The target is a LysR family transcriptional regulator from Clostridium, possibly just one domain of it. The binder, a nanobody, addresses a site made of helices and neighbouring strands and loops. All structures and binding effects here are computed, not measured in a laboratory.

Target sequence: MNLNQLYYFKTVAKLEHYGKASEVLNISQPSLSYAISSLEDELGTYLFEKQGRNIVITKYGKVFLKYVEDSLEQLELGKKR

Starting nanobody: QVQLVESGGGVVQAGGSLRLSCAASGSIDDIRLAAWYRQAPGNVRRLVAAIEFLLGEENYEDSVRGRFTISRDNAENTVSLQMNSLKPEDTAIYYCNVLFRERENRRYEISWGQGTQVTVSS

Structure prediction before any mutation:
């Protein structure tokens, strides 16, 4: 698990779109998909799933997102000190 | 282990068409994404097109948009790149790349083809 994977996950969760997230992050879509898949491997579960023509965050993904957001916020606070 | 078998490369005149194919074999549970990259002499390998298997969404480099079409067939282990209106600047080695879940260890892995030459003459 690394910080890029967490920032990528947060961005996909916000935009609910891999293509749009890859554009905002200025990375290729394969790189984004690999990062999310590696994170899912470490967690042992999916973070996103198909719902019709869209992706949606999973129940576990919603829970994990809260911890990710809090952790990244703490790191930002630490950088300012 | 997973192997990627590429086919369809060759020499074609400007304005012509080629269809590249990439067949994945081995211990694959599912494919999450497949992509085509290309590398011209003296340049780095660059993304050309990708298809994400969850929603079937396609992404293209700007220079090929409208001319190239990435697709998967019903077997889901074969990915193709239809290249129309080819230009000399499309000359490169084309590489297939697949992100897949390995059947036995259930982890995501990435594999590359060995590359196929595409040469577009004017």
């Amino acid at each position: 698990m690394n910080l890029n994977q967490l920032y990528y996950f947060k961005t996909v969760a916000k935009l609910e779109h891999y293509g749009k997230a890859s554009e905002v992050l200025n990375i290729s879509q394969p790189s984004l998909s690999y990062a999310i898949s590696s994170l899912e491997d470490e967690l042992g579960t999916y973070l996103f799933e198909k719902q019709g023509r869209n992706i949606v965050i999973t129940k576990y993904g919603k829970v994990f997102l809260k911890y990710v957001e809090d952790s990244l916020e703490q790191l930002e606070l630490g950088k300012k000190r | 282990q997973v192997q990627l078998v590429e086919s369809g490369g060759g020499v074609v005149q400007a304005g012509g068409s080629l269809r590249l194919s990439c067949a994945a074999s081995g211990s694959i549970d599912d494919i999450r994404l497949a992509a085509w990259y290309r590398q011209a002499p003296g340049n780095v390998r660059r993304l050309v097109a990708a298809i994400e298997f969850l929603l079937g969404e396609e992404n293209y480099e700007d220079s090929v948009r409208g001319r190239f079409t990435i697709s998967r067939d019903n077997a889901e282990n074969t990915v193709s790149l239809q290249m129309n209106s080819l230009k000399p600047e499309d000359t490169a080695i084309y590489y297939c790349n697949v992100l897949f879940r390995e059947r036995e260890n259930r982890r995501y892995e990435i594999s590359w083809g060995q590359g196929t030459q595409v040469t577009v003459s004017s």

Residues are numbered sequentially along each chain, not by an antibody scheme. Each round makes substitutions in the best design so far, initially the starting nanobody, and is judged against it.

## Round 1

Q: Do A50I, L54E and R107K together leave predicted binding increased, decreased or unchanged?

A: Greatly decreased. Originally, binder Ala50 and Leu54 in CDR2 rest against target Pro30 and Glu49/Lys50 respectively, while Arg107 in CDR3 meets target Asp41. The variant has no reliable pose. A carboxylate near target Glu49 could be repelled, but no single substitution can be blamed.

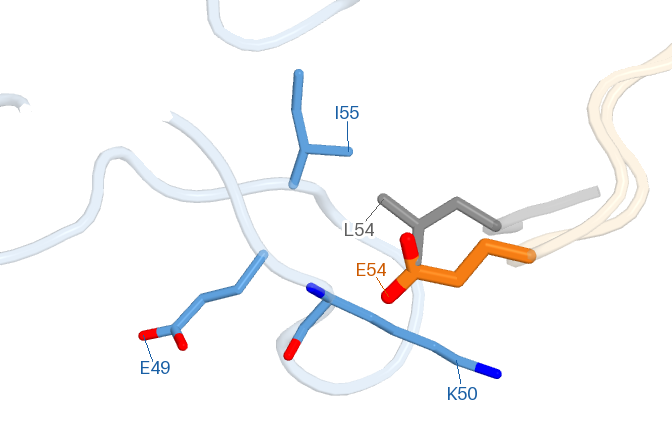
L54E, overlaid on the earlier pose near target Glu49, Lys50 and Ile55, with the old side chain gray, the new orange and target residues blue. In every panel, a dashed line is a polar contact in that particular model; the discussion ignores those that don't recur across predictions.

## Round 2

Q: Is the L54T variant predicted to out-bind the best design so far?

A: No, it falls short. Binder Leu54 lies against target Glu49 and Lys50, whereas threonine reaches only Lys50. The shorter side chain probably covers less of this strand.

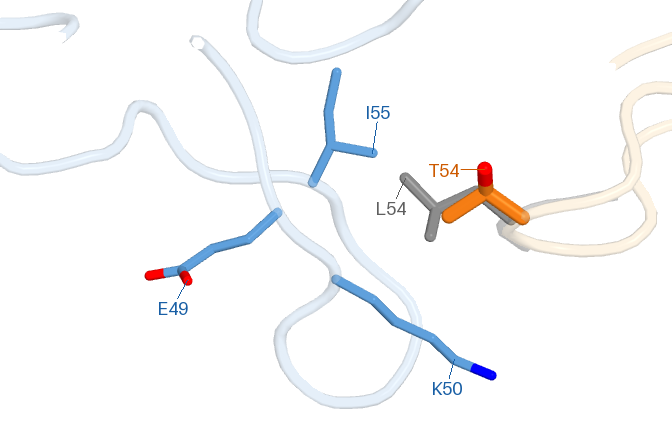
L54T beside target Glu49, Lys50 and Ile55.

## Round 3

Q: With R101F, would you expect a stronger or weaker binder?

A: Weaker. Binder Arg101, in CDR3, hydrogen-bonds to target Tyr46. Phenylalanine cannot donate that bond and finds no lasting contact. A new hydrogen bond from binder Arg32 to target Tyr18 apparently does not compensate.

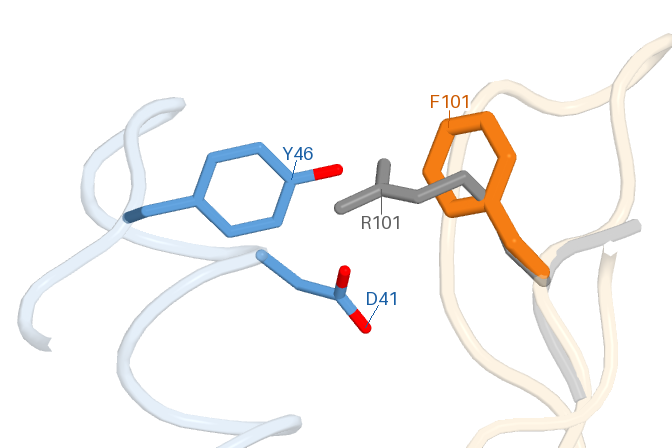
R101F with target Asp41 and Tyr46.

## Round 4

Q: What is the predicted effect of L33Y, E52S and L99I on binding?

A: Negative, and strongly so. Binder Leu33 (CDR1) sits against target Gln29 and Pro30, Glu52 (CDR2) grazes target Gln29, and Leu99 (CDR3) covers target Ser33 and Tyr34. No dependable pose remains. Reshaping both leucines may spoil the fit to this helix, though the three effects cannot be separated.

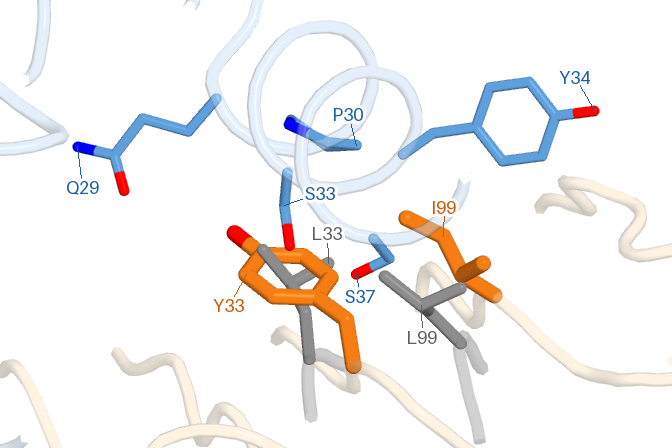
L33Y and L99I near target Gln29, Pro30, Ser33 and Tyr34.

## Round 5

Q: Is the combination R32S, L33S and L55Y predicted to be affinity-enhancing, affinity-reducing or affinity-neutral?

A: Affinity-reducing. In CDR1, serine at 32 gives up arginine's hydrogen bond to target Ser37 and salt bridge to Glu40, while serine at 33 keeps target Pro30 but loses Gln29. In CDR2, Leu55 contacts target Lys50, Arg53, Asn54 and Ile55; tyrosine trades Arg53 and Asn54 for Tyr18 and Glu49. The whole binder shifts, further obscuring each substitution's share.

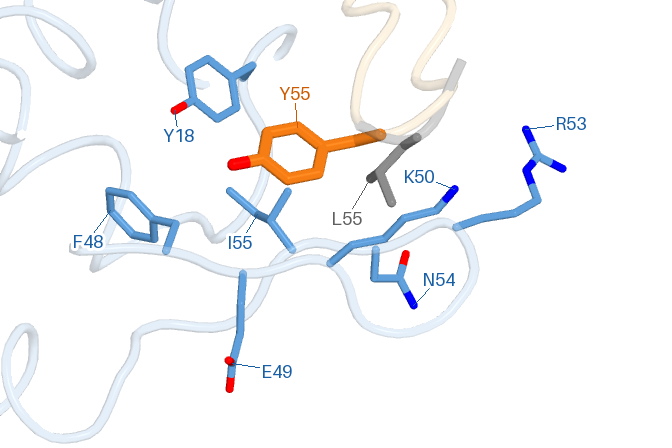
L55Y among target Tyr18, Glu49, Lys50 and Ile55.

## Round 6

Q: Compared with the best design so far, does Y108S improve predicted binding?

A: No, it declines. Binder Tyr108, in CDR3, lies against target Ser37 and Asp41, with a backbone hydrogen bond to Asp41. Serine keeps that bond and the Ser37 contact, but replaces packing on Asp41 with another hydrogen bond. Binder Arg101 switches from target Tyr46 to Asp41, and binder Arg107 lets go of Asp41. The ring's coverage seems worth more than the added polar contacts.

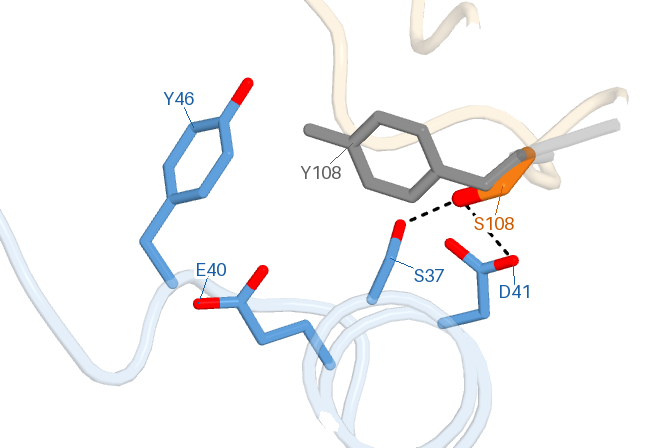
Y108S near target Ser37, Glu40, Asp41 and Tyr46.

## Round 7

Q: Classify predicted binding after L54Q: increased, decreased or unchanged?

A: Sharply decreased. Binder Leu54 leans on target Glu49 and Lys50, but with glutamine the complex cannot be placed with confidence. Losing nonpolar surface may matter, although the contacts do not explain why glutamine fares worse than threonine.

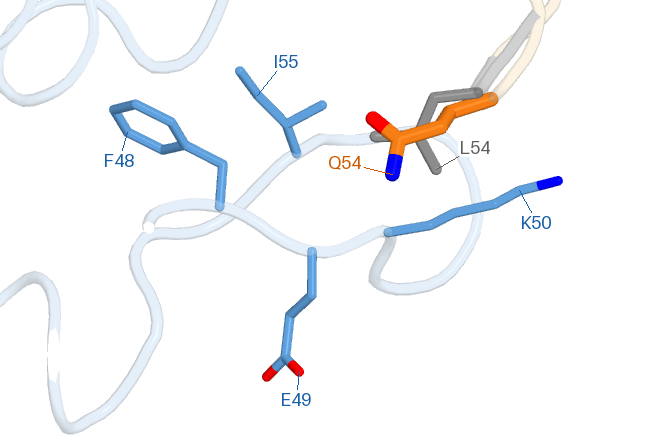
L54Q beside target Phe48, Glu49, Lys50 and Ile55.

## Round 8

Q: Can a variant with L33A, E52G and L55P be expected to out-bind the best design so far?

A: No, it falls far short. The substitutions trim binder Leu33 over target Gln29 and Pro30, remove binder Glu52's side chain near Gln29, and replace binder Leu55 beside target Lys50 and Ile55. No convincing pose emerges. Glycine loosens a backbone and proline constrains it, so CDR2 may be distorted, but the cause is unresolved.

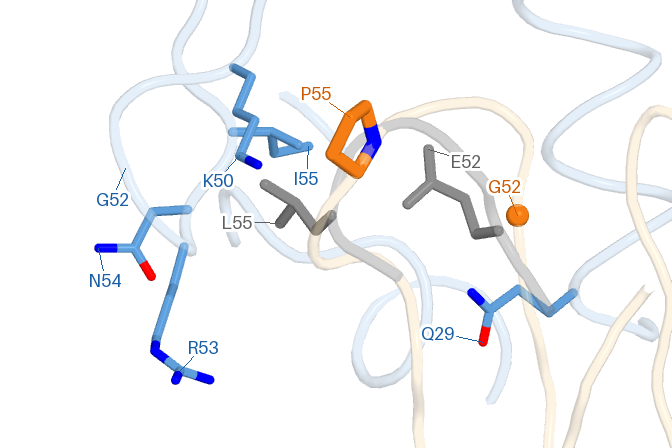
L55P and E52G with target Gln29, Lys50, Arg53 and Ile55.

## Round 9

Q: Would R32H give a stronger or weaker binder in the model?

A: Much weaker. Binder Arg32 hydrogen-bonds to target Ser37 and pairs with Glu40; the histidine variant has no trustworthy pose. Shorter and mostly uncharged, histidine probably cannot sustain that salt bridge, which serine also lost.

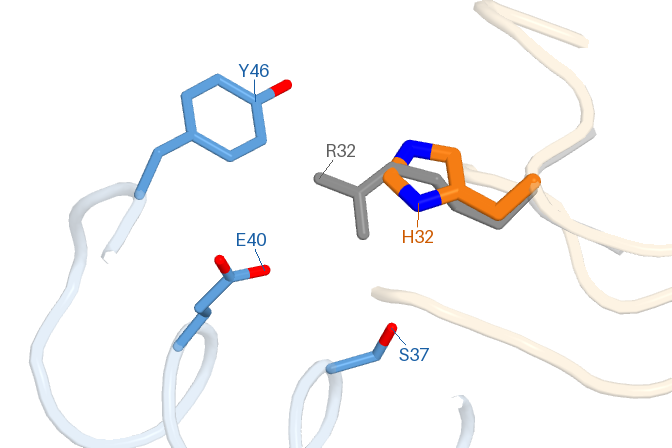
R32H near target Ser37, Glu40 and Tyr46.

## Round 10

Q: What is the computed effect of E52Y on binding?

A: Negative, by a wide margin. Binder Glu52 only brushes target Gln29, yet tyrosine leaves the docking uncertain. So faint a contact does not explain the loss, though a bulky ring might crowd the interface.

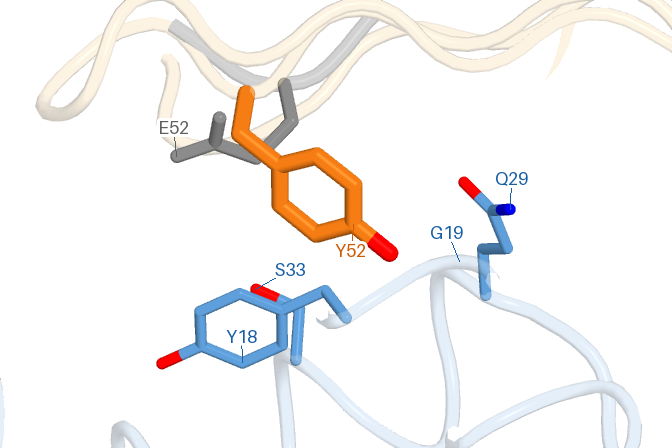
E52Y among target Tyr18, Gly19, Gln29 and Ser33.

## Round 11

Q: Categorise the prediction for L55K: affinity-enhancing, affinity-reducing or affinity-neutral?

A: Strongly affinity-reducing. Binder Leu55 nestles among target Lys50, Arg53, Asn54 and Ile55, and lysine yields no reliable pose. Its positive charge is probably unwelcome beside two basic residues and a nonpolar one.

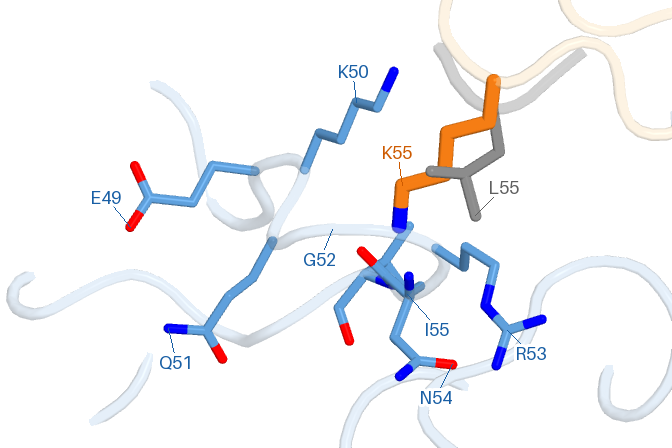
L55K, overlaid on the earlier pose near target Lys50, Arg53, Asn54 and Ile55.

## Round 12

Q: Does the L55V version improve on the best design so far in predicted binding?

A: Yes, it improves. Valine keeps leucine's contacts with target Lys50, Arg53, Asn54 and Ile55, and binder Glu57 gains a hydrogen bond to the backbone of target Gly19. A smaller side chain that is still nonpolar may let CDR2 settle more closely. L55V is carried forward.

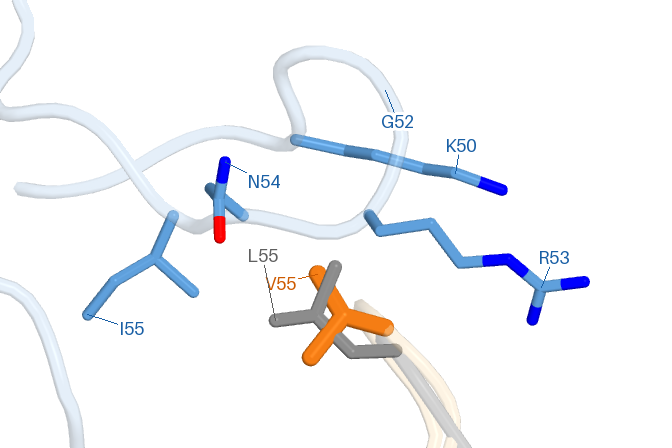
L55V among target Lys50, Arg53, Asn54 and Ile55.

## Round 13

Q: With E52T, V55W and R107Y, is predicted binding increased, decreased or unchanged?

A: Greatly decreased. Binder Glu52 now rests on target Tyr18, Val55 fits beside target Lys50 and Ile55, and Arg107 skims target Asp41. The variant lacks a dependable pose. Tryptophan may be too large where valine fits, but it is not tested alone.

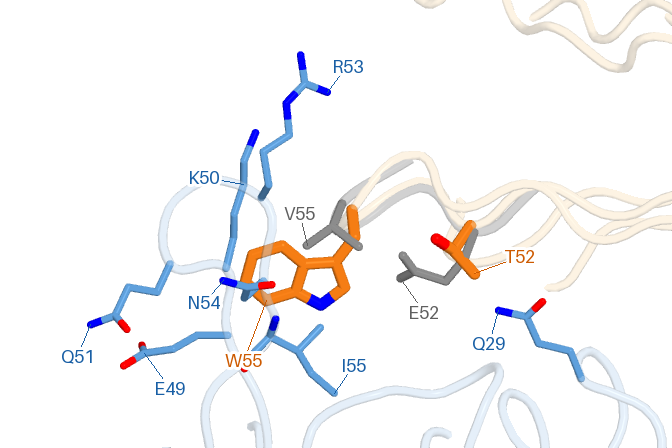
V55W and E52T, overlaid on the earlier pose near target Gln29, Lys50, Arg53 and Ile55.

## Round 14

Q: Is the G56D variant expected to out-bind the best design so far?

A: No, it roughly ties. Neither glycine nor aspartate at this CDR2 position holds a stable contact with the target, which fits the neutral result. The substitution is not kept at this stage.

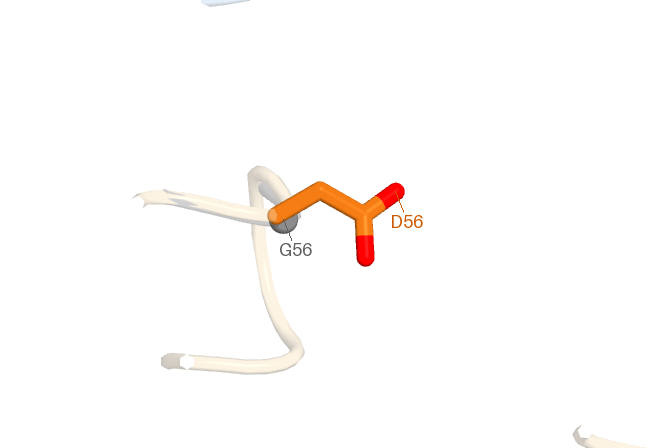
G56D, with no target residue close enough to draw.

## Round 15

Q: If L54R, G56D and I110F are made together, is the predicted binder stronger or weaker?

A: Stronger. Binder Leu54 contacted target Glu49, Lys50 and Ile55; arginine instead reaches Tyr46 and hydrogen-bonds to the Phe48 backbone. Binder Asp56 now forms a salt bridge with target Lys50, which binder Val55 releases. In CDR3, Phe110 keeps isoleucine's contact with target Tyr34 and adds Pro30, as binder Leu47 and Ala50 leave that proline. Binder Glu52 gains hydrogen bonds to target Gln29 and Ser33.

G56D alone was neutral, so the gain appears to need one or both of the others, perhaps because arginine frees target Lys50 for pairing. All three are carried forward.

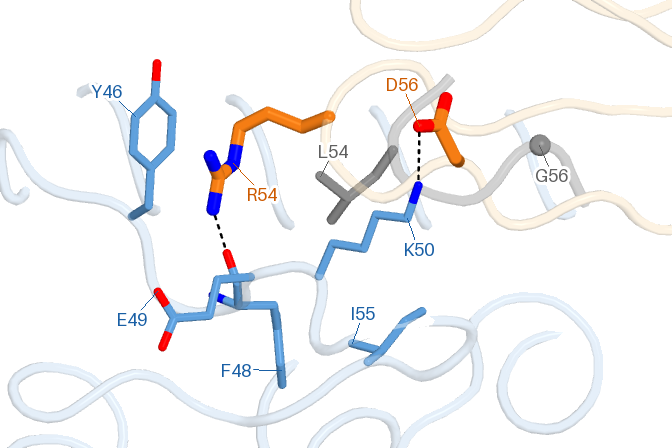
L54R and G56D beside target Tyr46, Phe48, Glu49 and Lys50.

## Round 16

Q: How does A50D affect modelled binding?

A: Negatively, and severely. Binder Ala50 hardly reaches target Gln29, while aspartate presses against it and forms a hydrogen bond. However, binder Glu52 and Asn59 lose their hydrogen bond and packing, respectively, with that glutamine. Aspartate seems to displace better partners while adding negative charge near binder Glu52.

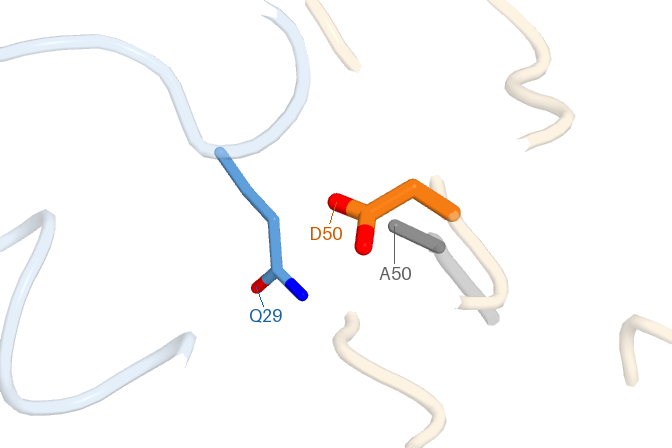
A50D next to target Gln29.

## Round 17

Q: Are E52I, F53L and R101K, taken together, predicted to enhance affinity, reduce it or leave it unchanged?

A: They greatly reduce it. Isoleucine at binder position 52 retains target Tyr18 but cannot make glutamate's hydrogen bonds to Gln29 and Ser33. Binder position 53, in CDR2, has no persistent contact either way, and Lys101 preserves arginine's salt bridge to target Asp41. The lost hydrogen bonds are the likeliest cause, though E52I is not isolated.

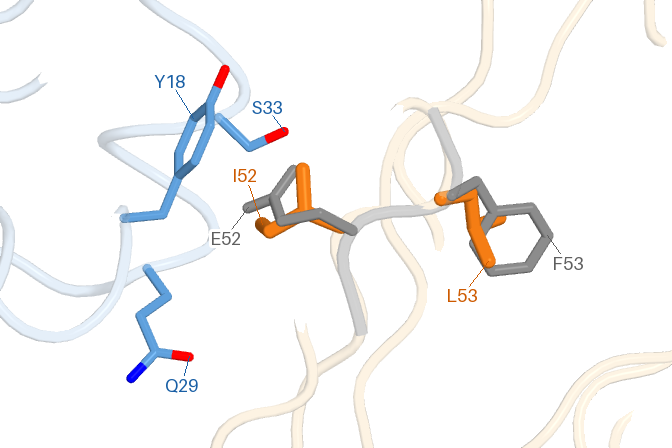
E52I and F53L with target Tyr18, Gln29 and Ser33.

## Round 18

Q: Relative to the best design so far, does E57D show improved binding in the prediction?

A: No, it declines. Binder Glu57, in CDR2, packs against target His17 and Tyr18 and hydrogen-bonds to His17 and the backbones of Tyr18 and Gly19. Aspartate keeps Tyr18 and picks up target Ile55, but loses His17 and Gly19. The charge is unchanged, so reach probably makes the difference.

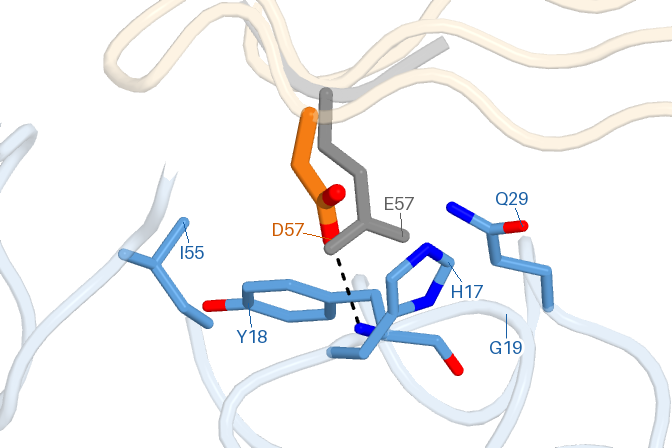
E57D near target His17, Tyr18, Gly19 and Ile55.

## The resulting design

The overall best comes from round 15 and carries L54R, L55V, G56D and I110F. It is predicted to bind far better than the starting nanobody, with a confidently modelled interface.

Final sequence: QVQLVESGGGVVQAGGSLRLSCAASGSIDDIRLAAWYRQAPGNVRRLVAAIEFRVDEENYEDSVRGRFTISRDNAENTVSLQMNSLKPEDTAIYYCNVLFRERENRRYEFSWGQGTQVTVSS

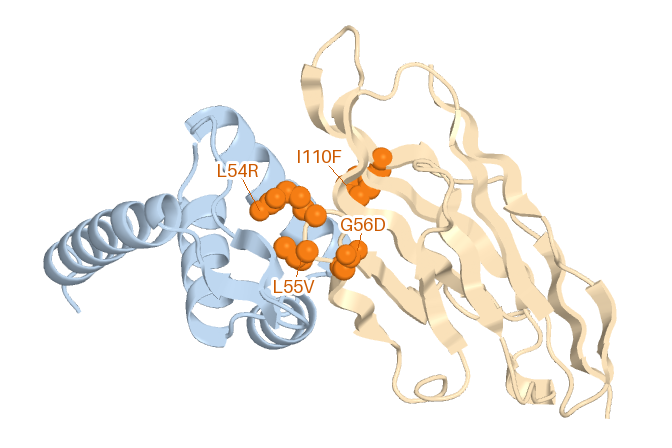
The final complex, with the target pale blue, the binder pale orange and side chains that differ from the start as orange spheres.

## What this target wants

Along the target helix from Gln29 to Asp41, the predictions favor nonpolar and aromatic coverage from binder Leu33, Leu99, Tyr108 and Phe110. They also favor long, positive side chains at binder positions 32 and 101, facing target Glu40 and Asp41.

In CDR2, they favor glutamate at 52 for target Gln29 and Ser33, supported by binder Asn59, and glutamate at 57 to reach target His17 through Gly19. Binder position 55 suits a compact nonpolar residue beside target Ile55. Arginine at 54 and aspartate at 56 engage the target's Tyr46 to Lys50 stretch, with a predicted benefit seen only in combination with Phe110.

The predictions argue against histidine at binder position 32, aspartate at 50 or 57, tyrosine at 52, threonine or glutamine at 54, lysine at 55, phenylalanine at 101 and serine at 108. They also caution against adding a hydrogen bond at the expense of contacts already in place.